Client: My target is a nucleotidyltransferase from Bacteroidota, with this sequence: MLQTQTVSENTLALIKRLMADPQLNDFLLVGGTALALTIGHRLSVDIDLFAFDSFDAALIANHLKSVYYAEEVKPRESSLICFIDQVKVDLITHPYPEVSPHNQIDGIRIMSLSDIAAMKLHAIVRSGSRLKDFVDICFLLEKMPLAEMYAAYEEKYSPHSRAAVARMALTDTSGVNLNDEIRLSYLSFNWEATKQRLQEALEFTQKIFPAMKQNRIRNDPPEKKRGFRM

The starting binder is a nanobody: DVQLVESGGGLVQAGGSLRLSCAASGFTVINVPMYWGRQAPGKGREWVSGILPNRDLTAYASSVKGRFTISRDNAKNTLYLQMNNLKPEDTALYYCARDSESESDPDDMFYWGQGTQVTVSS

This is the structural model for those sequences.
């Protein structure tokens, strides 16, 4: 079930419209919004669409202008950035095989958590400055262990990726821009708690973490058991 | 235009040392992941070492760890590989590589230099 509270009604409607568009059949929803719709951890505002094969960016740009009234349309050889109703939409050729099959939920083609994890690790390797990327790994640790994320990273970006490089990138949060805005769905954002979980995951790479907790008035009730059949 | 020009290869006796250089133009080496790779005769490309942007974090293939050191000089826009205690197995064409500047261009995932030959005689 999609966690639609993580996106605006306008953004969700736009995603569904884009997914139903025959000209965009080859695109999957990826990035922070795909993750947020899947695990429900934070608000997300951008639409990132990836296709395995190259596409005619000029042709798609004309389509988006005429049908969606897209603004600030910037086609490039293998990508296209535009704004539709003030929502940033990125269309990108991403010629890396899926590690796991994508899902189709409520008409939306969504990249798997393993592929999203690989992409978030790669983003951290490339930059290491975006707060959202570290936060996203932190909440992904509630769904899979870091060791599984490393395996997906090496598989997806073979032969150029290495778990050792991703591990080193995760150990250094000094370049993270803490002025970036993060709005978690159910918690106040706590950077120290985020760093503590990441440090623990780096030491215990097979651990799957429990849901992150806020200061509460009483002991937490037993959570729904996610490991049992649902 | 992105260009990567390697130099510093040559013939060296086993146990010797070489320092490779990779002069970069068209981008700034501190802003992207930079790698050294090698290709031995009749074999595929092998990742050797990497250095991450803005943080000087480094990683090495197990076969070279402790013997090779990657570094960069941001003022000269140049990547280096210091190779110590060289072995005949290190004989290869060594090339530097830049990771993609754009997430959207598959042909820009890596830029490769032409390489510099390192030959280690026993």
């Amino acid at each position: 079930m999609l966690q639609t509270q993580t996106v605006s009604e306008n953004t969700l409607a736009l995603i569904k419209r884009l997914m139903a568009d025959p000209q965009l059949n080859d695109f999957l929803l990826v990035g922070g919004t795909a993750l947020a719709l899947t695990i429900g951890h934070r608000l997300s505002v951008d639409i990132d669409l990836f296709a395995f094969d190259s596409f005619d960016a000029a042709l798609i740009a004309n389509h988006l202008k005429s049908v969606y009234y897209a603004e600030e349309v910037k086609p490039r050889e293998s990508s296209l950035i535009c704004f539709i109703d003030q929502v940033k939409v990125d269309l990108i050729t991403h010629p890396y095989p899926e590690v796991s099959p994508h899902n189709q939920i409520d008409g939306i083609r969504i990249m798997s958590l393993s592929d999203i994890a690989a992409m978030k690790l790669h983003a951290i390797v490339r930059s290491g400055s975006r707060l959202k990327d570290f936060v996203d790994i932190c909440f992904l640790l509630e769904k899979m262990p870091l060791a599984e994320m490393y395996a997906a990273y090496e598989e997806k970006y073979s032969p150029h990726s290495r778990a050792a490089v991703a591990r080193m990138a995760l150990t250094d949060t000094s370049g993270v821009n803490l002025n970036d805005e993060i709005r978690l769905s159910y918690l106040s954002f706590n950077w120290e708690a985020t760093k503590q979980r990441l440090q623990e995951a780096l030491e215990f790479t097979q651990k799957i973490f429990p849901a992150m907790k806020q200061n509460r008035i009483r002991n937490d009730p037993p959570e729904k058991k996610r490991g049992f059949r649902m | 235009d992105v260009q990567l020009v390697e130099s510093g290869g040559g013939l060296v006796q086993a146990g010797g040392s070489l320092r490779l250089s990779c002069a970069a133009s068209g981008f700034t080496v501190i802003n992207v992941p930079m790698y050294w790779g090698r290709q031995a005769p009749g074999k595929g490309r092998e990742w050797v070492s990497g250095i991450l942007p803005n943080r000087d974090l480094t990683a090495y293939a197990s076969s070279v760890k402790g013997r090779f050191t990657i570094s960069r000089d941001n003022a000269k826009n140049t990547l280096y590989l210091q190779m110590n205690n060289l072995k005949p197995e290190d004989t290869a064409l060594y090339y530097c590589a830049r990771d993609s500047e754009s997430e959207s261009d598959p042909d820009d995932m890596f830029y490769w230099g032409q390489g510099t030959q390192v030959t280690v005689s026993s």

How does it sit on the target?

Consultant: Every structure and every effect on binding here is a computed prediction, not a measurement. Numbering is sequential along each chain, not by an antibody scheme.

The nanobody's Pro33 in CDR1, framework Trp47, and Leu52 and Leu57 in CDR2 cover a largely hydrophobic helical patch around target Val125, Val165, Met168 and Ala169. Its Arg55 hydrogen-bonds to the target backbone nearby. CDR3 reaches toward target Ile92 and Pro95, and its Glu103 forms a salt bridge with target Arg126.

Client: What happens with L52V, L57Y and S104N together?

Consultant: Predicted binding is reduced. Originally, Leu52 rests on target Val165 and Ala169, Leu57 on target Met168 and Asp172, and CDR3's Ser104 on target Ile92. Shortening one side chain and enlarging the others may spoil that fit, but the variant cannot be placed reliably, and no single change can be blamed.

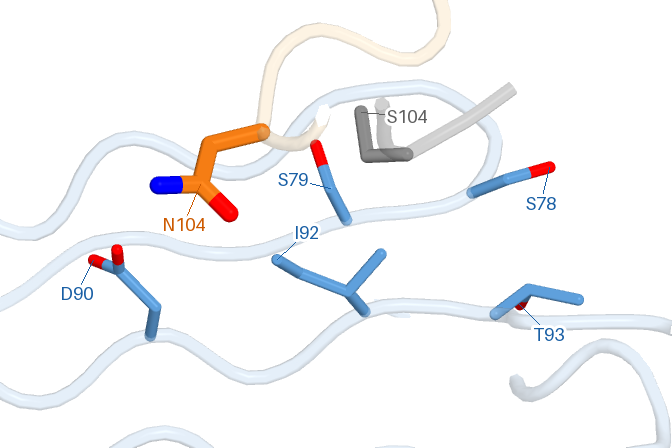
S104N laid onto the earlier pose near target Ser78, Ile92 and Thr93, with the old side chain gray, the new one orange and target residues blue. Dashes in these pictures mark polar contacts in a single prediction; the description keeps to bonds found in a majority of the models.

Client: And R55N, A59L and P106M?

Consultant: That variant ranks far lower. In the starting CDR2, Arg55 bonds to the backbone of target Ile124 and Val125, and Ala59 grazes target Ala164 and Val165. CDR3's Pro106 lies against target Ser78, Thr93 and Pro95. No dependable pose emerges, so the loss of arginine's reach or proline's rigidity is only a possible cause.

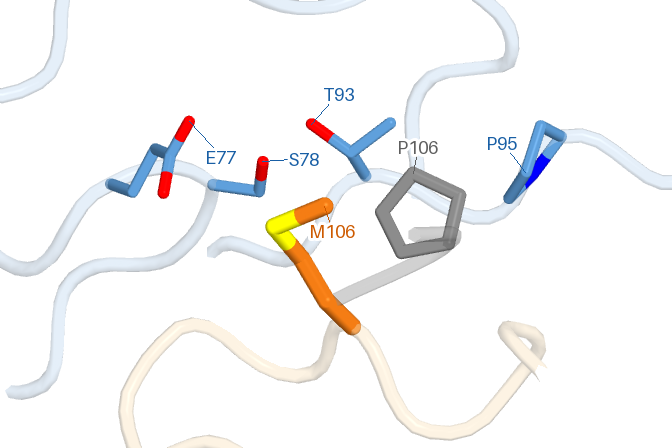
P106M overlaid on the earlier pose, beside target Ser78, Thr93 and Pro95.

Client: What about R55Y alone?

Consultant: It is predicted to weaken binding. Arginine's long side chain can donate hydrogen bonds to backbone carbonyls, which suits target Ile124 and Val125. A stiff tyrosine ring probably cannot copy that arrangement, though its placement is uncertain. The starting design remains the best so far.

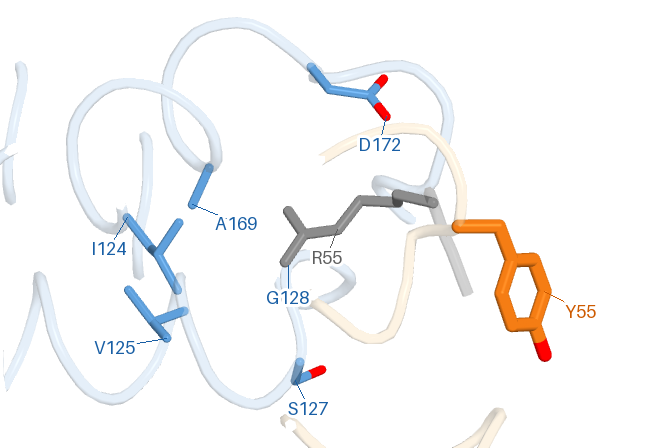
R55Y superimposed on the earlier pose, near target Ile124, Val125 and Ser127.

Client: What does E101L do?

Consultant: Predicted binding is improved, and the change is carried forward. Glu101 in CDR3 bonds to target Arg126 through its backbone, whereas leucine only brushes that residue. Elsewhere, binder Asp99 gains a hydrogen bond to target His122, binder Met109 meets target Pro95, and binder Tyr95 meets target His160. Binder Arg55 loses its backbone bonds, and Pro53 its contact with target Arg126. The benefit may come from CDR3 resettling, since leucine itself touches so little.

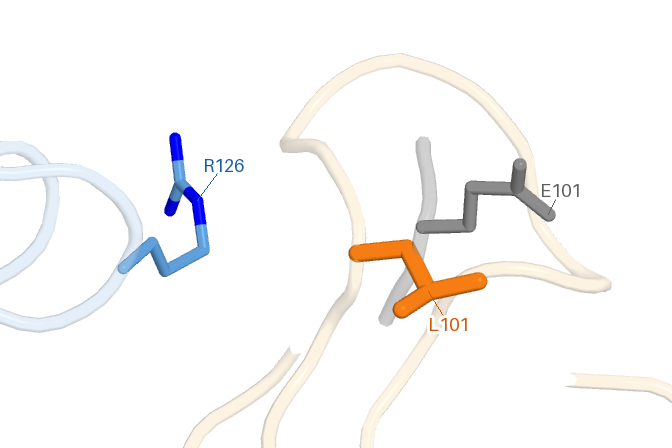
E101L beside target Arg126.

Client: How does L52Y fare on that background?

Consultant: It ranks lower. Leu52 here sits against target Met168 and Ala169, while tyrosine moves onto target Val125 and Val165, and the pose shifts. Binder Ser100 gains a bond to target Arg126, but binder Pro33 leaves target Val125, and binder Tyr35 and Trp47 leave target Val165. The larger ring seems to displace its neighbours from the hydrophobic patch.

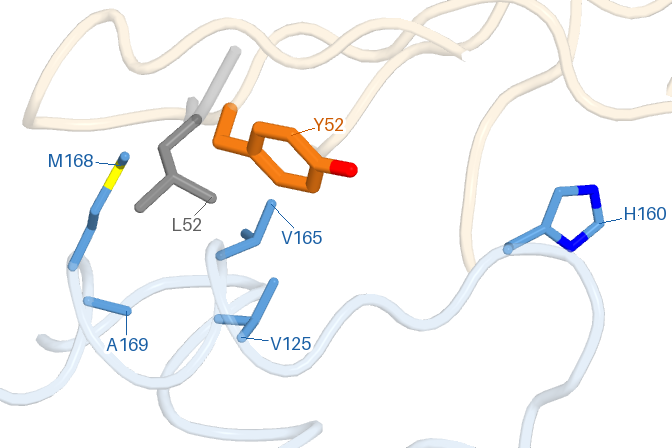
L52Y among target Val125, Val165, Met168 and Ala169.

Client: Suppose the changes are P33W, D105Q and F110L.

Consultant: Predicted binding is greatly reduced. Beforehand, Pro33 contacts target Val125 and Arg126, while in CDR3 Asp105 pairs with target Arg76 and Phe110 leans on target His160. Tryptophan may crowd the site, and glutamine cannot keep a salt bridge, but without a trustworthy pose these remain guesses.

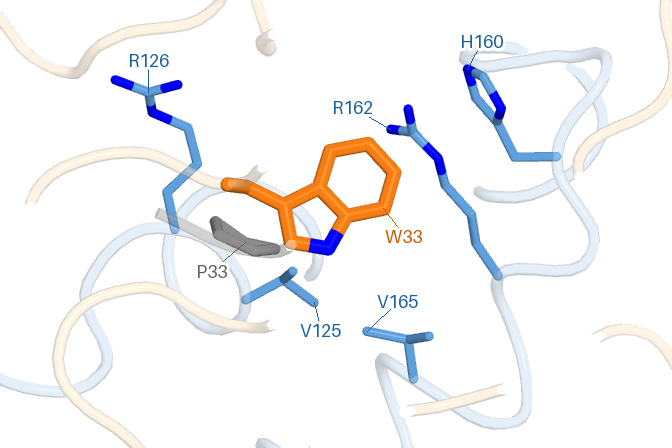
P33W near target Val125, Arg126 and Val165.

Client: How about D99T, S100Q and P106Y?

Consultant: This CDR3 combination is predicted to be very damaging. In the best design so far, Asp99 hydrogen-bonds to target His122, Ser100 skims target Tyr96, His122 and Arg126, and Pro106 touches target Glu77. Removing the carboxylate while adding bulk could unseat the loop, although the new arrangement is unresolved.

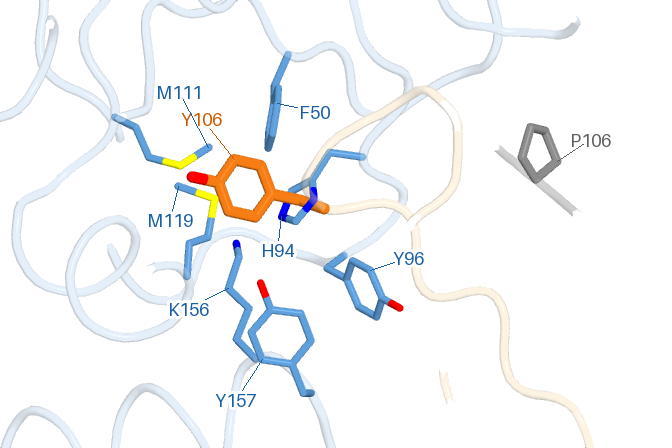
P106Y laid onto the earlier pose, with target Phe50, His94, Tyr96 and Tyr157.

Client: And G50R?

Consultant: It ranks far lower. Gly50 in CDR2 makes only glancing contact with target Met168, and the variant has no convincing pose. A long, charged side chain probably finds little room beside this hydrophobic surface, and target Arg162 nearby could repel it.

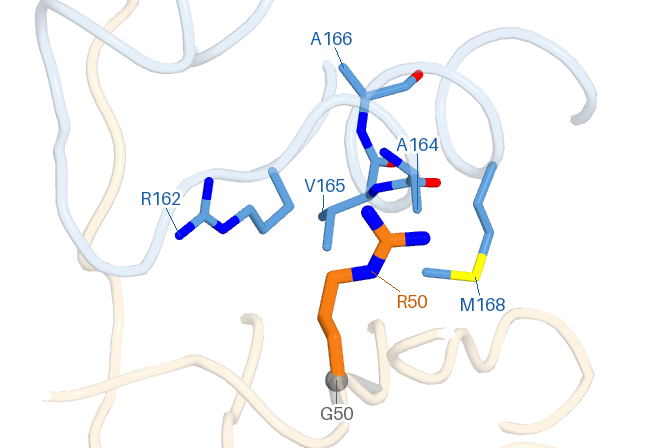
G50R overlaid on the earlier pose, near target Arg162, Val165 and Met168.

Client: What comes of P33L?

Consultant: It is predicted to strengthen binding, and joins E101L in the best design so far. Proline contacts target Val125 and Arg126, whereas leucine spans target Val125 and Val165, plausibly a better hydrophobic match. Binder Tyr35 gives up target Val165, but binder Pro53 returns to target Arg126, and binder Arg55 recovers its bonds to the target backbone.

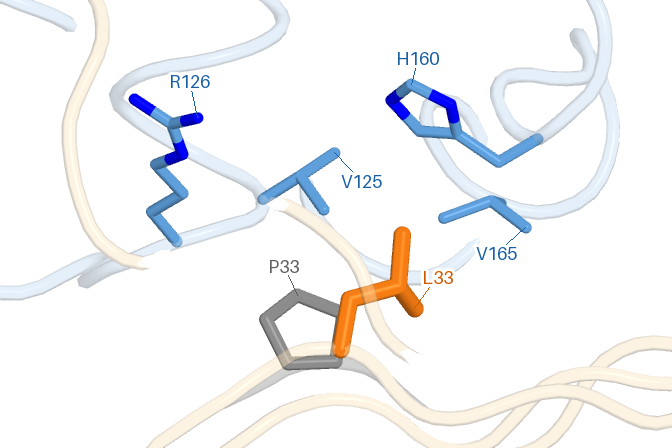
P33L with target Val125, Arg126 and Val165.

Client: What about S102Y, S104G and F110G?

Consultant: Predicted binding is greatly improved, and all three CDR3 changes are kept. Their own contacts hardly explain it. Tyr102, like the serine, just grazes target Arg126. Ser104's packing against target Ile92 becomes a light touch along that stretch, and Gly110 only brushes target His160, where phenylalanine covers both it and Pro159.

Elsewhere, binder Ser100 gains a hydrogen bond to target Tyr96, Leu101's backbone bonds to target Arg126, and Arg55 reaches target Ser127, while Asp99 loses a salt bridge to target Arg126. The glycines may let the loop settle better, but no change can be credited separately.

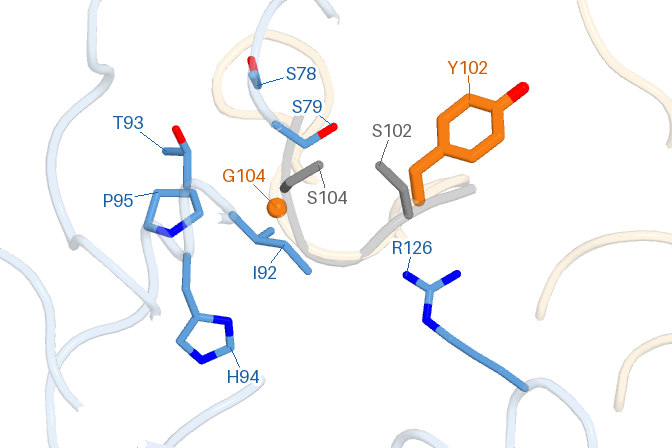
S104G and S102Y, with target Ile92, His94, Pro95 and Arg126.

Client: From there, what do E103V, D107H and G110H do?

Consultant: They are predicted to weaken binding sharply. Glu103 lies against target Phe50 and Tyr157, hydrogen-bonds to target His94, His122 and Tyr157, and pairs with target Arg126. Valine trades all that for contact with target Ile92. D107H removes a like-charge approach to target Glu77 but makes no steady contact, and His110 stays marginal to target His160. Losing the glutamate's network is the likeliest cause, though it is not isolated.

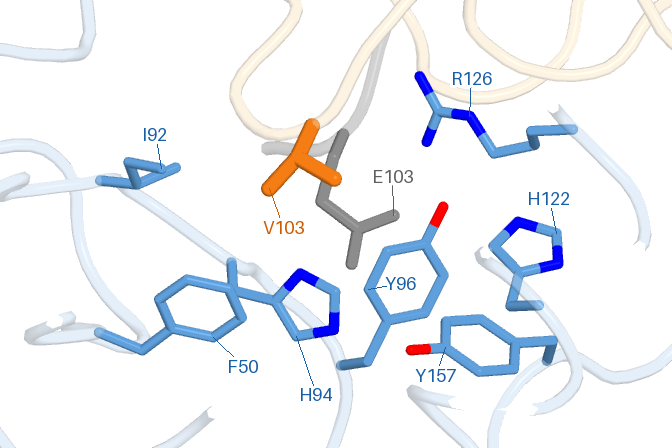
E103V among target Ile92, His94, His122, Arg126 and Tyr157.

Client: How does R98L compare?

Consultant: It ranks far lower. Both side chains at this CDR3 position scarcely reach target His160, so direct contact does not explain it. However, binder Ser100 loses its bond to target Tyr96, Glu103 its bond to target Tyr157, and Pro53 its contact with target Val125. Arg98 may support the loop's shape.

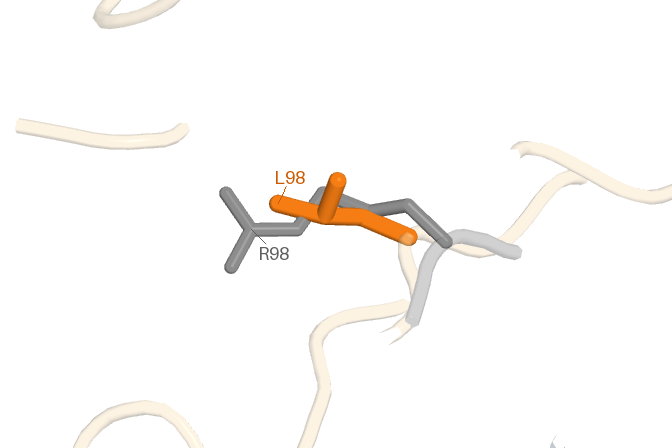
R98L, with no target residue close enough to draw.

Client: And Y35H?

Consultant: Predicted binding is much reduced. Tyr35 in CDR1 both rests against target His160 and hydrogen-bonds to it, and the shorter histidine keeps only the packing. Bonds from binder Asp99 to target His122 and from binder Met109's backbone to target His160 also disappear. Tyrosine's reach may help align this whole region.

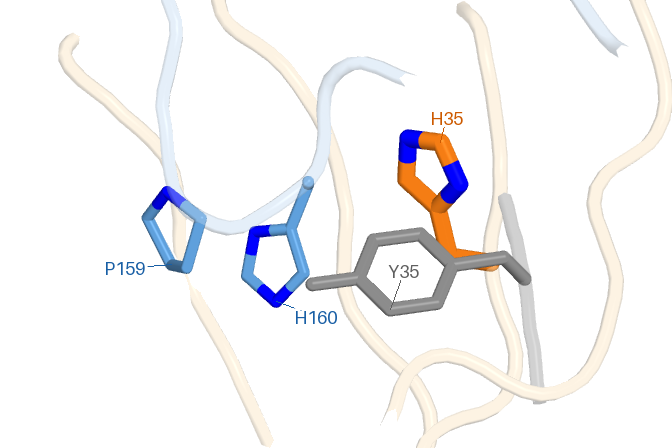
Y35H beside target Pro159 and His160.

Client: What is the effect of T58L?

Consultant: Predicted binding is essentially unchanged. Either residue at this CDR2 position only skirts target Met168, which may be why the swap is tolerated. Binder Leu52 picks up contact with target Val125 without evident benefit, and Thr58 stays.

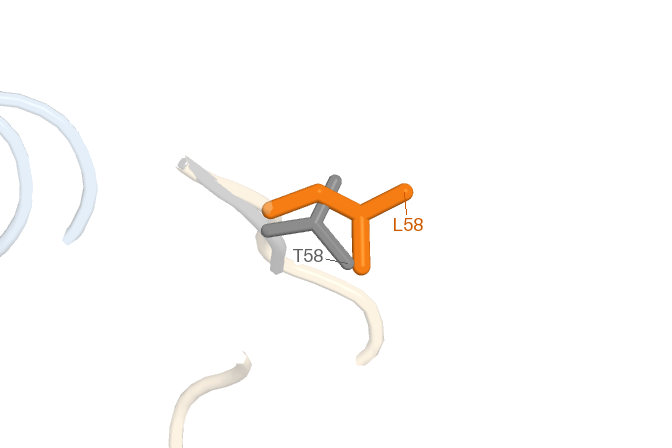
T58L, with no target residue near enough to show.

Client: What about Y35R?

Consultant: It is predicted to be highly damaging. Arginine keeps both the packing and the hydrogen bond with target His160, so that bond alone is not enough. Binder Pro53 loses target Val125, Arg55 loses target Ser127, and Asp99 loses its bond to target His122. Together with Y35H, this suggests that tyrosine's particular size and uncharged ring matter.

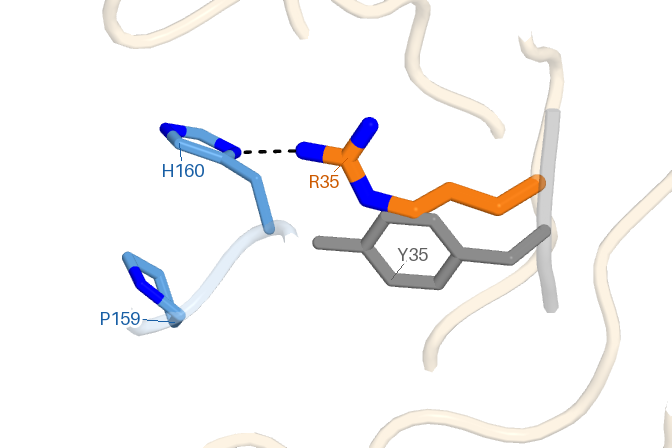
Y35R next to target Pro159 and His160.

Client: How does R55Y fare in the best design so far?

Consultant: It ranks far lower. Arg55 now bonds to the backbone of target Ile124, Val125 and Arg126 and lies against Ser127, while tyrosine holds no stable contact. Binder Asp99 regains its salt bridge to target Arg126, but Glu103's bond to target His122 goes, as does framework Trp112's contact with target Pro159. Both backgrounds point to arginine as an anchor.

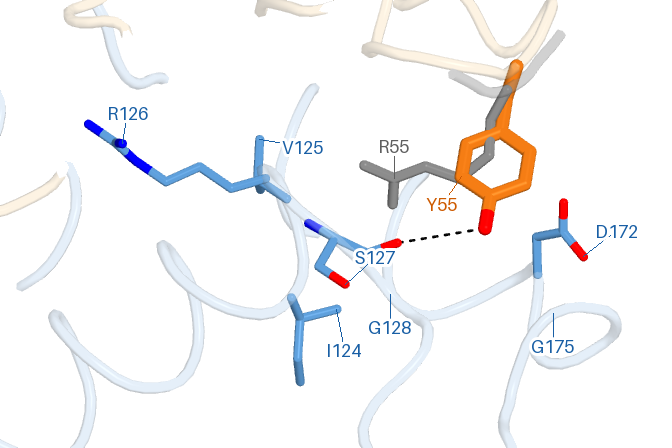
R55Y near target Ile124, Val125, Arg126 and Ser127.

Client: And L101N?

Consultant: Predicted binding is reduced. Leu101's backbone bond to target Arg126 gives way to a faint contact. Binder Tyr102 gains packing with target Tyr96, but Glu103 loses its bonds to target His94, His122 and Tyr157. Leucine outranks both glutamate and asparagine, so a hydrophobic side chain may help position the loop.

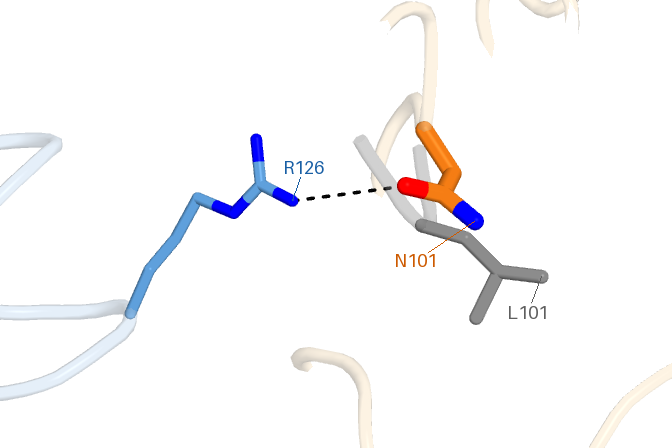
L101N beside target Arg126.

Client: Which design is best overall?

Consultant: The one carrying P33L, E101L, S102Y, S104G and F110G ranks far higher than the start, with a confidently predicted interface. Its sequence is: DVQLVESGGGLVQAGGSLRLSCAASGFTVINVLMYWGRQAPGKGREWVSGILPNRDLTAYASSVKGRFTISRDNAKNTLYLQMNNLKPEDTALYYCARDSLYEGDPDDMGYWGQGTQVTVSS

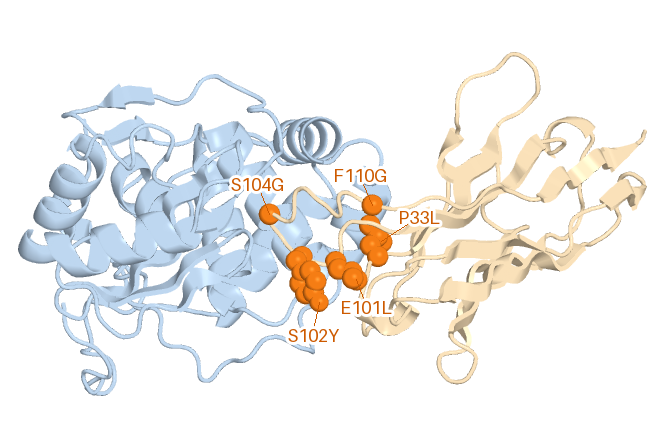
The whole final complex, with the target pale blue, the binder pale orange and side chains that differ from the start as orange spheres.

Client: So what does this target want from a binder?

Consultant: The predictions favor hydrophobic cover over target Val125, Val165, Met168 and Ala169, supplied by binder Leu33, Trp47, Leu52, Pro53 and Leu57. Around it they favor precise polar partners: Arg55 for the target backbone, Tyr35 for target His160, Asp99 and Ser100 for target His122 and Tyr96, and Glu103 for the site lined by target His94, His122, Arg126 and Tyr157. CDR3 also does best with Arg98, Leu101, and the combination of Tyr102 with glycines at 104 and 110, probably through loop shape.

They disfavor extra bulk at binder positions 50 and 52, replacing Tyr35 or Arg55, and combinations that remove the acids at 99 or 103. Sparse contact does not make a residue free to change: T58L is predicted to be tolerated, yet R98L is predicted to be very damaging.